Client: The target is a nucleotidyltransferase domain-containing protein from Pseudomonadota, possibly just one domain of it: MTGMDLTPEQGATLQVLLRRFLPGVTVWAYGSRVKGTARPYSDLDLMVFTTPAQSSLVSELREALDESNLPFLVDVLVWDDLPASFHRNIEEKYAVVQEGNENQR

The starting nanobody, numbered sequentially along its chain, is: QVQLVESGGGLVQAEGSLRLSCLVSGDTSNVLVLGWYRQAPGKQREFVARIDVVGYLRYADSVRGRFTISKDNSKKTLYLQMGSLQPEDTAVYYCRLRDFGEYWGQGTQVTVSS

Co-folded model of the target and the binder:
Amino acid sequence: MTGMDLTPEQGATLQVLLRRFLPGVTVWAYGSRVKGTARPYSDLDLMVFTTPAQSSLVSELREALDESNLPFLVDVLVWDDLPASFHRNIEEKYAVVQEGNENQR
Amino acid sequence: QVQLVESGGGLVQAEGSLRLSCLVSGDTSNVLVLGWYRQAPGKQREFVARIDVVGYLRYADSVRGRFTISKDNSKKTLYLQMGSLQPEDTAVYYCRLRDFGEYWGQGTQVTVSS
Repeated sequence: MTGMDLTPEQGATLQVLLRRFLPGVTVWAYGSRVKGTARPYSDLDLMVFTTPAQSSLVSELREALDESNLPFLVDVLVWDDLPASFHRNIEEKYAVVQEGNENQR
Repeated sequence: QVQLVESGGGLVQAEGSLRLSCLVSGDTSNVLVLGWYRQAPGKQREFVARIDVVGYLRYADSVRGRFTISKDNSKKTLYLQMGSLQPEDTAVYYCRLRDFGEYWGQGTQVTVSS
């Protein structure tokens, strides 16, 4: 996981869970782990680009992250749930954790 | 800027209840998460409960079923209703607000006697 201040093991754990619950969904990281100011226990902030039909998958992902061996909290917010002013702040600095596969053809 | 002021702490007997309040002042237009953390003497500050901008709730396993987080947007106040309190709940309780920065209150002491 490039640019997120995670160990390789932590990045692998994150990727397994994202592929399991949100396959093909764009996921961004933001916050201290992207800005280079994170400590080992700092939150990991994720933005997921899910549709309303996927809301149960987001809930299941949150539970799985909570039960994982990651030593920090993982915040998961849905892009379309936030007003436009929040979008601008996140767009200033983020890292792509998972590429969406929209427009496959 | 944002300021957070906790209140409602005190001394309570085991199995008792307390309600903590956190008054939020300042610019709250970009609040992403409001929550409670606690720190017992000699321990690291630990997560207790939080509510995000869309109302999603999370609790630490140690308090699930005993504590309830809530907010009243009209009063700009975050609450923590604590029930079935035990001596291990003794700590300074802190309110935390995350927008794209982070803010903490000064804390309120909760002491649970056996």

Consultant: Every structure and outcome here comes from computational prediction, and none has been confirmed by experiment.

Client: The first trial makes two replacements in the nanobody, Tyr56→Lys in CDR2 and Phe100→Leu in CDR3. What happens?

Consultant: Predicted binding is much weaker, so the starting design remains our baseline. Originally, Tyr56 rests against target Arg62, and Phe100 against the target's helical Phe86, Asn89 and Ile90. The variant has no reliable bound structure. Charge repulsion at 56 or a smaller hydrophobic surface at 100 could be responsible.

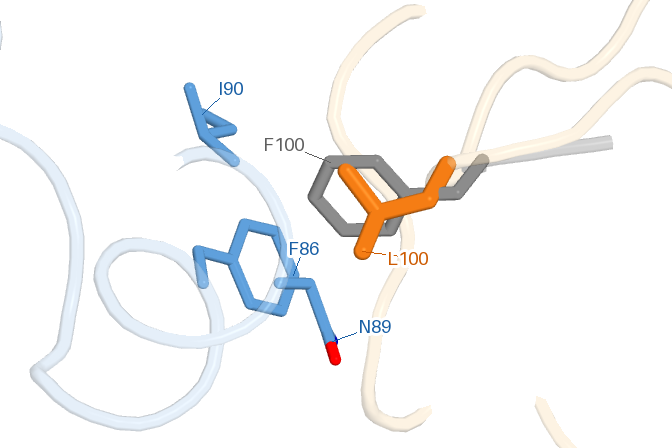
Phe100→Leu beside target Phe86, Asn89 and Ile90, with the old side chain gray, the new one orange and target residues blue. In every panel, a dashed line is a polar contact in that particular model; the discussion ignores those that don't recur across predictions.

Client: What about Arg50→His in CDR2?

Consultant: It is predicted to be advantageous and becomes the baseline. Arginine lies against target Leu73 and forms a salt bridge with target Asp75, whereas histidine only grazes Asp75. Meanwhile, the nanobody's Val53 gains contact with target Phe86. The shorter side chain may let the loop settle better, outweighing the lost salt bridge.

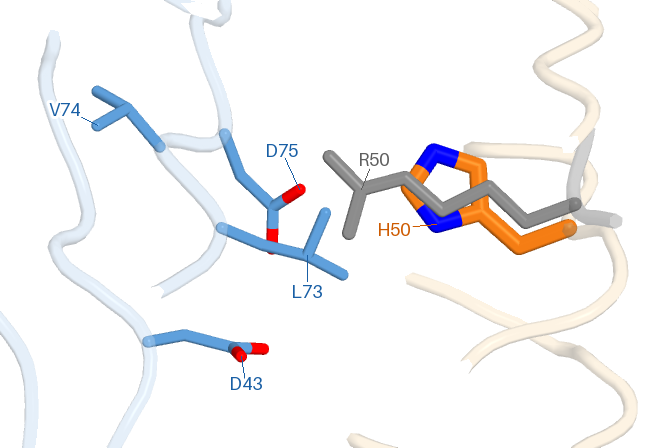
Arg50→His near target Asp43, Leu73 and Asp75.

Client: And His50→Arg with Tyr56→Thr?

Consultant: Predicted binding is far weaker. The complex cannot be modelled with confidence, so the new contacts are unknown. The pair undoes the previous gain and removes the ring lying against target Arg62, and either could contribute.

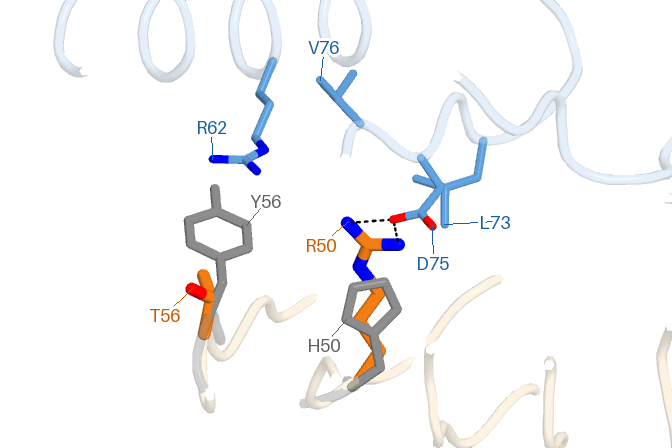
His50→Arg and Tyr56→Thr near target Arg62, Leu73 and Asp75.

Client: Suppose His50→Arg comes with Leu57→Thr, also in CDR2.

Consultant: That is predicted to be severely damaging. Arg50 bridges to target Asp43 and Asp75 and meets Leu73, and the nanobody's Arg58 gains packing against target Asp66. Neither residue at 57 touches the target consistently. These contacts don't explain the loss, but they show that extra salt bridges need not mean a better design.

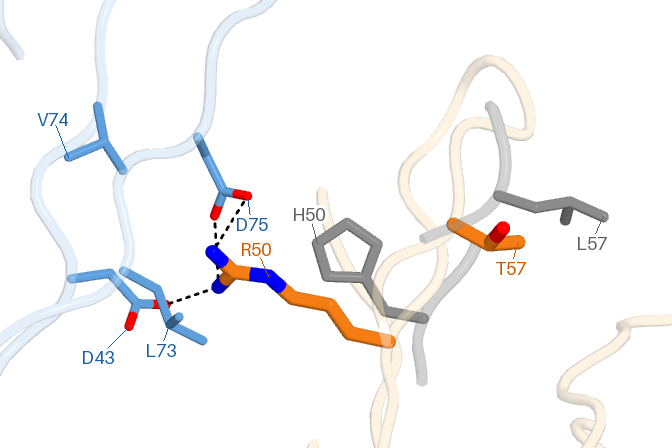
His50→Arg and Leu57→Thr, with target Asp43, Leu73 and Asp75.

Client: How do Leu32→Met in CDR1 and Tyr56→Glu fare?

Consultant: Predicted binding is weaker. Methionine keeps leucine's contact with target Phe86 and also reaches Tyr30 and Leu82, while glutamate turns the packing on target Arg62 into a salt bridge. Elsewhere, the nanobody's Tyr37 gains a hydrogen bond to target Asp43, but its Arg98 loses a salt bridge to that residue. That disturbance may outweigh the local gains.

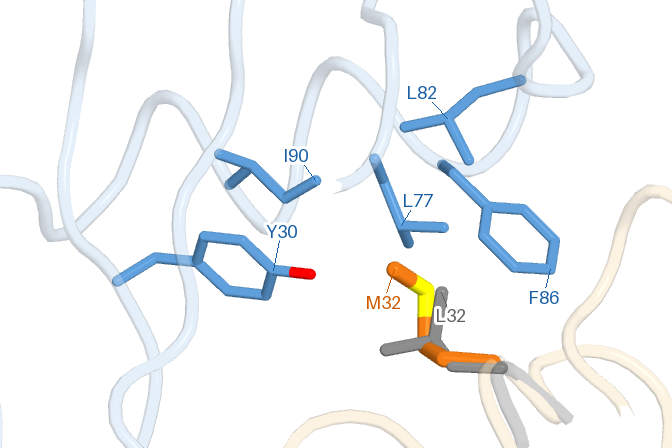
Leu32→Met among target Tyr30, Leu82 and Phe86.

Client: Next is Asn30→Leu in CDR1, with Tyr56→Asn.

Consultant: Predicted binding is stronger, and both replacements enter the baseline. Asn30 only brushes target Phe86 and Asn89, while leucine packs against Phe86, a natural partner for a nonpolar side chain. Asn56 gives up tyrosine's packing, just skimming target Arg62 and Leu77, and the nanobody's Arg58 gains contact with target Leu73. Better coverage of Phe86 is a plausible reason, though neither replacement is tested alone.

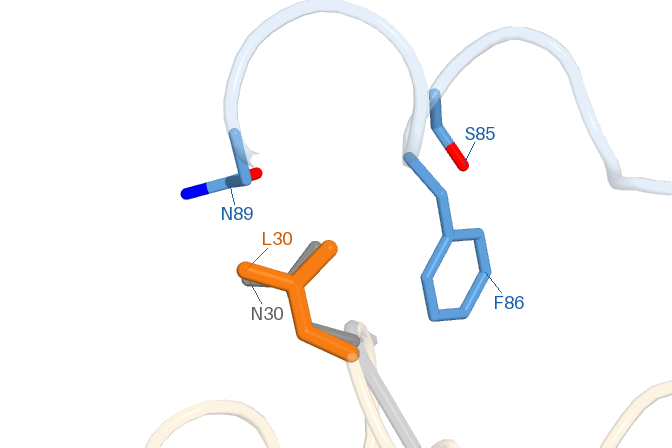
Asn30→Leu beside target Ser85, Phe86 and Asn89.

Client: What do Asp52→Trp in CDR2 and Arg98→Lys in CDR3 do?

Consultant: They are predicted to be highly damaging, leaving no trustworthy binding arrangement. In the baseline, Asp52 sits against Leu77 on a target strand, and Arg98 pairs with the target's acidic cluster of Asp43, Asp45 and Asp75. Lysine preserves the charge, so crowding by tryptophan seems the likelier cause.

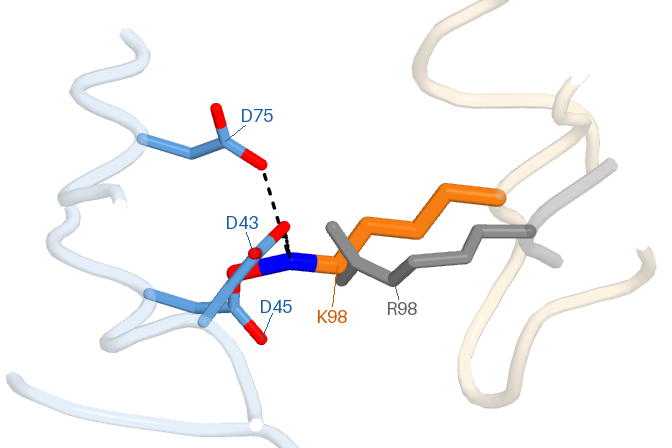
Arg98→Lys at target Asp43, Asp45 and Asp75.

Client: And Asp52→Tyr with Arg58→Asn, both in CDR2?

Consultant: Again, predicted binding is much weaker and the placement is uncertain. Baseline Arg58 forms salt bridges with target Asp66 and Asp75, lies against Leu73 and hydrogen-bonds to the Val74 backbone. Asparagine has neither its charge nor its reach, and tyrosine may be too large beside target Leu77.

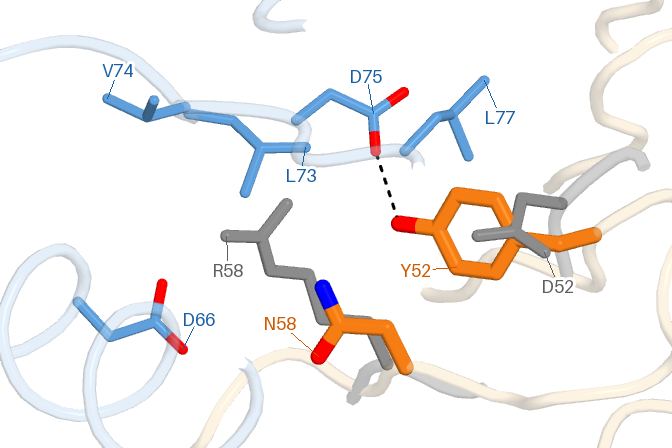
Arg58→Asn and Asp52→Tyr near target Asp66, Leu73, Asp75 and Leu77.

Client: Take Val33→Thr in CDR1 with Arg58→Glu.

Consultant: The pair is predicted to be very damaging. Glu58 loses all of arginine's contacts and only grazes target Arg62. Position 33 loses its faint touch on target Asp75, and the nanobody's Val53 leaves target Pro83. Placing a negative charge where two target aspartates had a positive partner is the probable problem.

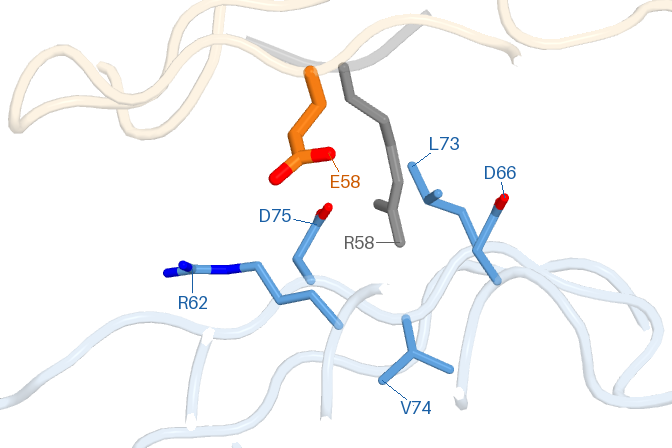
Arg58→Glu near target Arg62, Asp66 and Asp75.

Client: What if His50→Arg is combined with Phe100→Leu?

Consultant: Predicted binding is far weaker, with no dependable model of the complex. In this baseline, Phe100 contacts target Tyr30, Phe86, Asn89 and Ile90, a patch that leucine may cover poorly. But Arg50 is already disfavored, so the loss cannot be assigned to leucine alone.

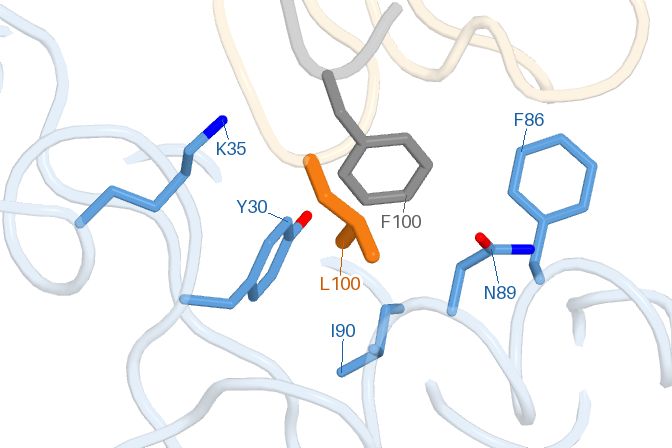
Phe100→Leu near target Tyr30, Phe86, Asn89 and Ile90.

Client: How about Val31→Ile in CDR1 and His50→Lys?

Consultant: Together they are predicted to be strongly damaging. Position 31 stays at the fringe of target Phe86. Lys50 bridges to target Asp43 and Asp75 and meets Leu73, but the nanobody's Arg58 loses its bridge to Asp75, and its Val53 loses target Pro83. A long, positive side chain at 50 may compete with neighbors and shift the loop.

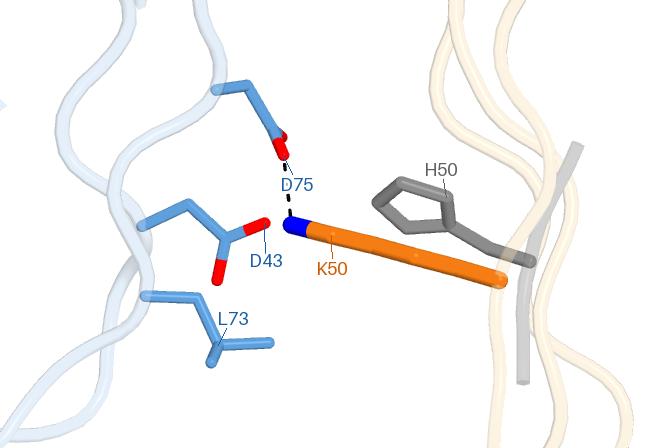
His50→Lys near target Asp43, Leu73 and Asp75.

Client: What comes of Leu30→Thr with Asn56→Tyr?

Consultant: Predicted binding is weaker. Threonine still contacts target Phe86, and tyrosine regains its packing on target Arg62, but the nanobody's Arg58 loses target Leu73. Threonine offers less nonpolar surface than leucine, and Tyr56 may influence how Arg58 lies. The trial cannot separate these possibilities.

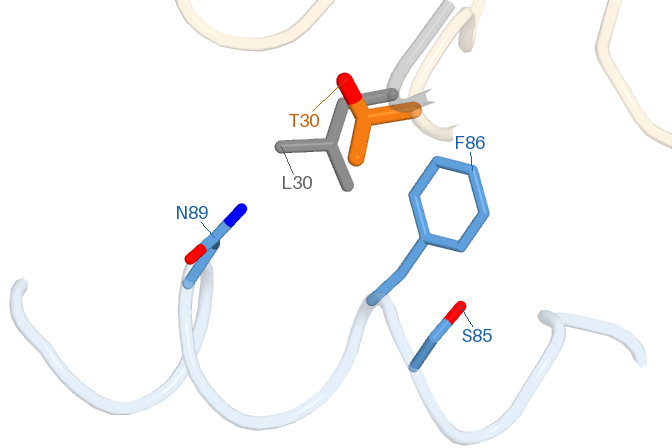
Leu30→Thr beside target Ser85, Phe86 and Asn89.

Client: Now Arg58→Lys together with Arg98→Lys?

Consultant: This pair is predicted to be advantageous, and the baseline takes both. Lys98 keeps the salt bridges to target Asp43, Asp45 and Asp75. Lys58 retains target Asp66 and Leu73 while giving up Asp75 and the Val74 backbone. The contacts don't explain the gain, but they suggest that positive charge matters more here than arginine's particular shape.

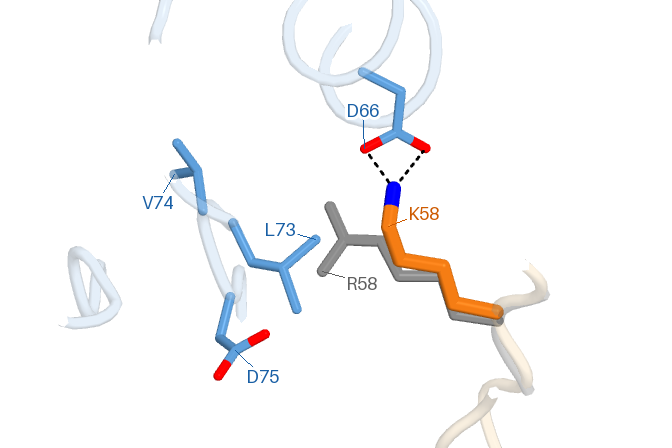
Arg58→Lys near target Asp66, Leu73, Val74 and Asp75.

Client: What does Leu32→Tyr do alone?

Consultant: It makes predicted binding much weaker, and no convincing complex emerges. Leucine packs against target Phe86. Tyrosine's rigid ring and polar hydroxyl may not fit that space, so an aromatic partner on the target does not necessarily call for an aromatic residue.

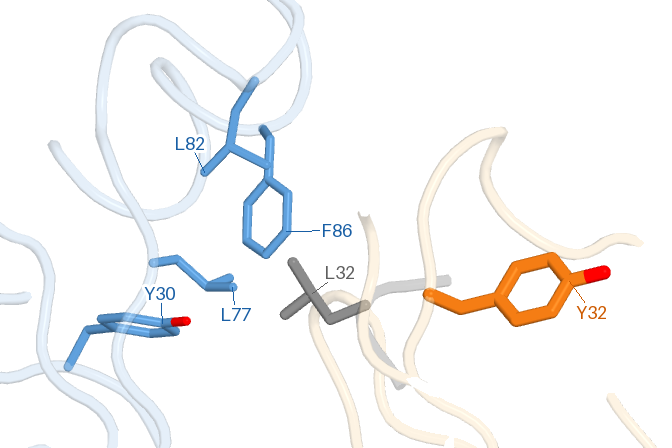
Leu32→Tyr near target Tyr30, Leu77, Leu82 and Phe86.

Client: And Val31→Ser with Lys58→Asp?

Consultant: They are predicted to be severely damaging, with the binding position unresolved. Val31 has only marginal contact with target Phe86, while Lys58 pairs with target Asp66 and rests on Leu73. Repulsion from Asp66 is the likelier explanation, consistent with the glutamate variant at 58.

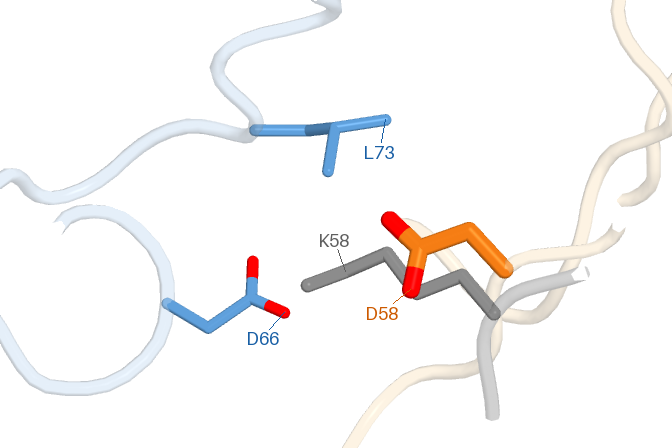
Lys58→Asp beside target Asp66 and Leu73.

Client: How does Asp52→Leu with Leu57→Thr turn out?

Consultant: Predicted binding is far weaker. Leu52 contacts target Leu77 as aspartate does, and position 57 still has no steady partner. However, the nanobody's Val53 loses target Leu77, Pro83 and Phe86, which suggests that the loop shifts.

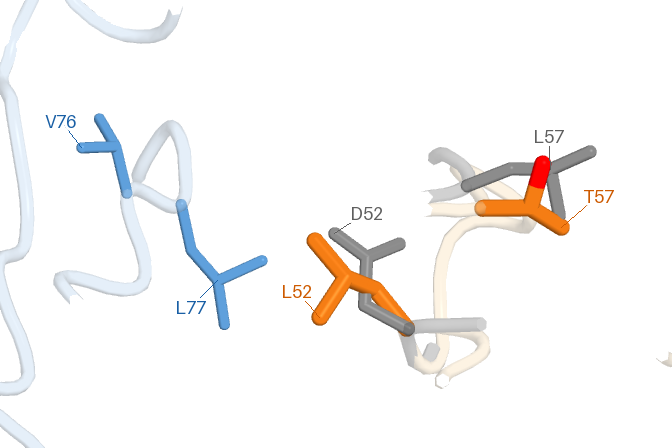
Asp52→Leu and Leu57→Thr, with target Val76 and Leu77.

Client: What about Ser29→Asp and Leu30→Ile in CDR1?

Consultant: The combination is predicted to be very damaging. Position 29 still just skims target Phe86 and position 30 still packs against it, but the nanobody's Phe100 loses that contact. The added charge or isoleucine's branching near the backbone may alter how the loops share this ring.

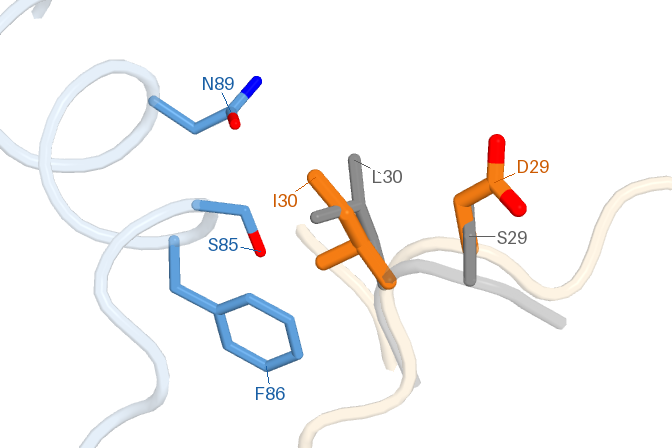
Leu30→Ile and Ser29→Asp near target Ser85, Phe86 and Asn89.

Client: And Asp52→Leu by itself?

Consultant: Predicted binding is much weaker even without Thr57. Contact with target Leu77 persists and the nanobody's Leu30 gains target Ser85, but its Val53 loses target Pro83 and Phe86. Leucine looks a natural match for Leu77, yet the small, polar aspartate may hold CDR2 in the shape Val53 needs.

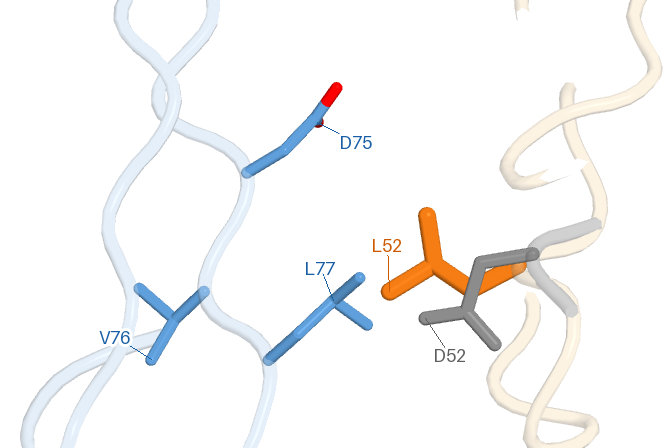
Asp52→Leu beside target Asp75, Val76 and Leu77.

Client: What happens with Asp52→Thr and Phe100→Pro?

Consultant: They are predicted to be highly damaging. Thr52 stays against target Leu77, while Pro100 keeps target Asn89 and Ile90 but loses Tyr30 and Phe86. The nanobody's Val53 also leaves target Leu77 and Pro83. New contacts from its Leu32, Arg45 and His50, to target Tyr30, Tyr41 and Asp75 respectively, apparently cannot make up for the lost hydrophobic packing.

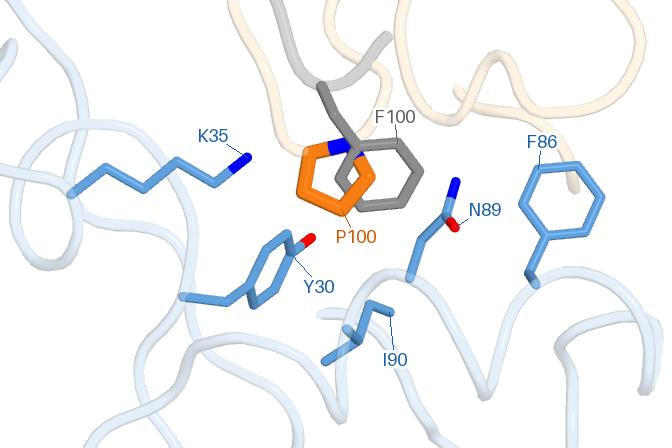
Phe100→Pro near target Tyr30, Phe86, Asn89 and Ile90.

Client: Which design is best overall?

Consultant: The baseline carrying Asn30→Leu, Arg50→His, Tyr56→Asn, Arg58→Lys and Arg98→Lys. Its predicted binding is far stronger than the starting design's, and its interface is confidently modelled. Its sequence is: QVQLVESGGGLVQAEGSLRLSCLVSGDTSLVLVLGWYRQAPGKQREFVAHIDVVGNLKYADSVRGRFTISKDNSKKTLYLQMGSLQPEDTAVYYCRLKDFGEYWGQGTQVTVSS

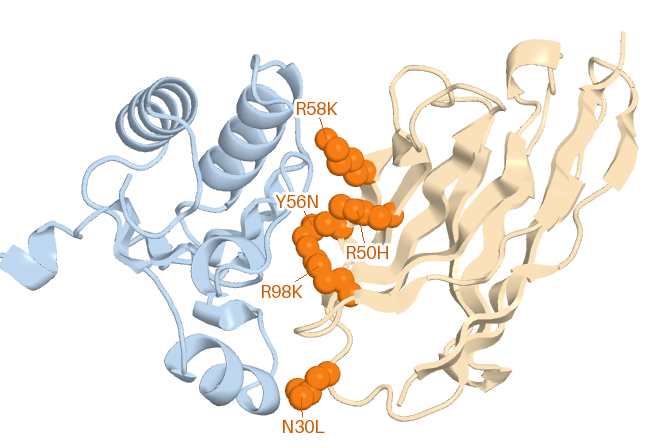
The final complex, with the target pale blue, the nanobody pale orange and side chains that differ from the start as orange spheres.

Client: So what does this target want from a binder?

Consultant: The predictions favor nonpolar coverage around target Phe86, supplied by the nanobody's Leu30, Leu32, Val53 and Phe100. Val53 also reaches target Leu77 and Pro83, and Phe100 spans target Tyr30, Asn89 and Ile90. Alongside, the nanobody's Val54 meets target Asp81 and its framework Phe47 meets target Leu73.

They also favor well-placed positive charge: Lys98 at target Asp43, Asp45 and Asp75, Arg96 at Asp43, and Lys58 at Asp66. Within CDR2, they prefer histidine at 50 and aspartate at 52, with asparagine accepted at 56.

What they suggest avoiding most directly is tyrosine at 32, leucine at 52 and arginine at 50. Paired replacements also caution against lysine at 50, aromatics at 52, acidic residues at 58 and smaller side chains at 100. Above all, the predictions favor preserving the packing of Val53 and Phe100 over adding salt bridges.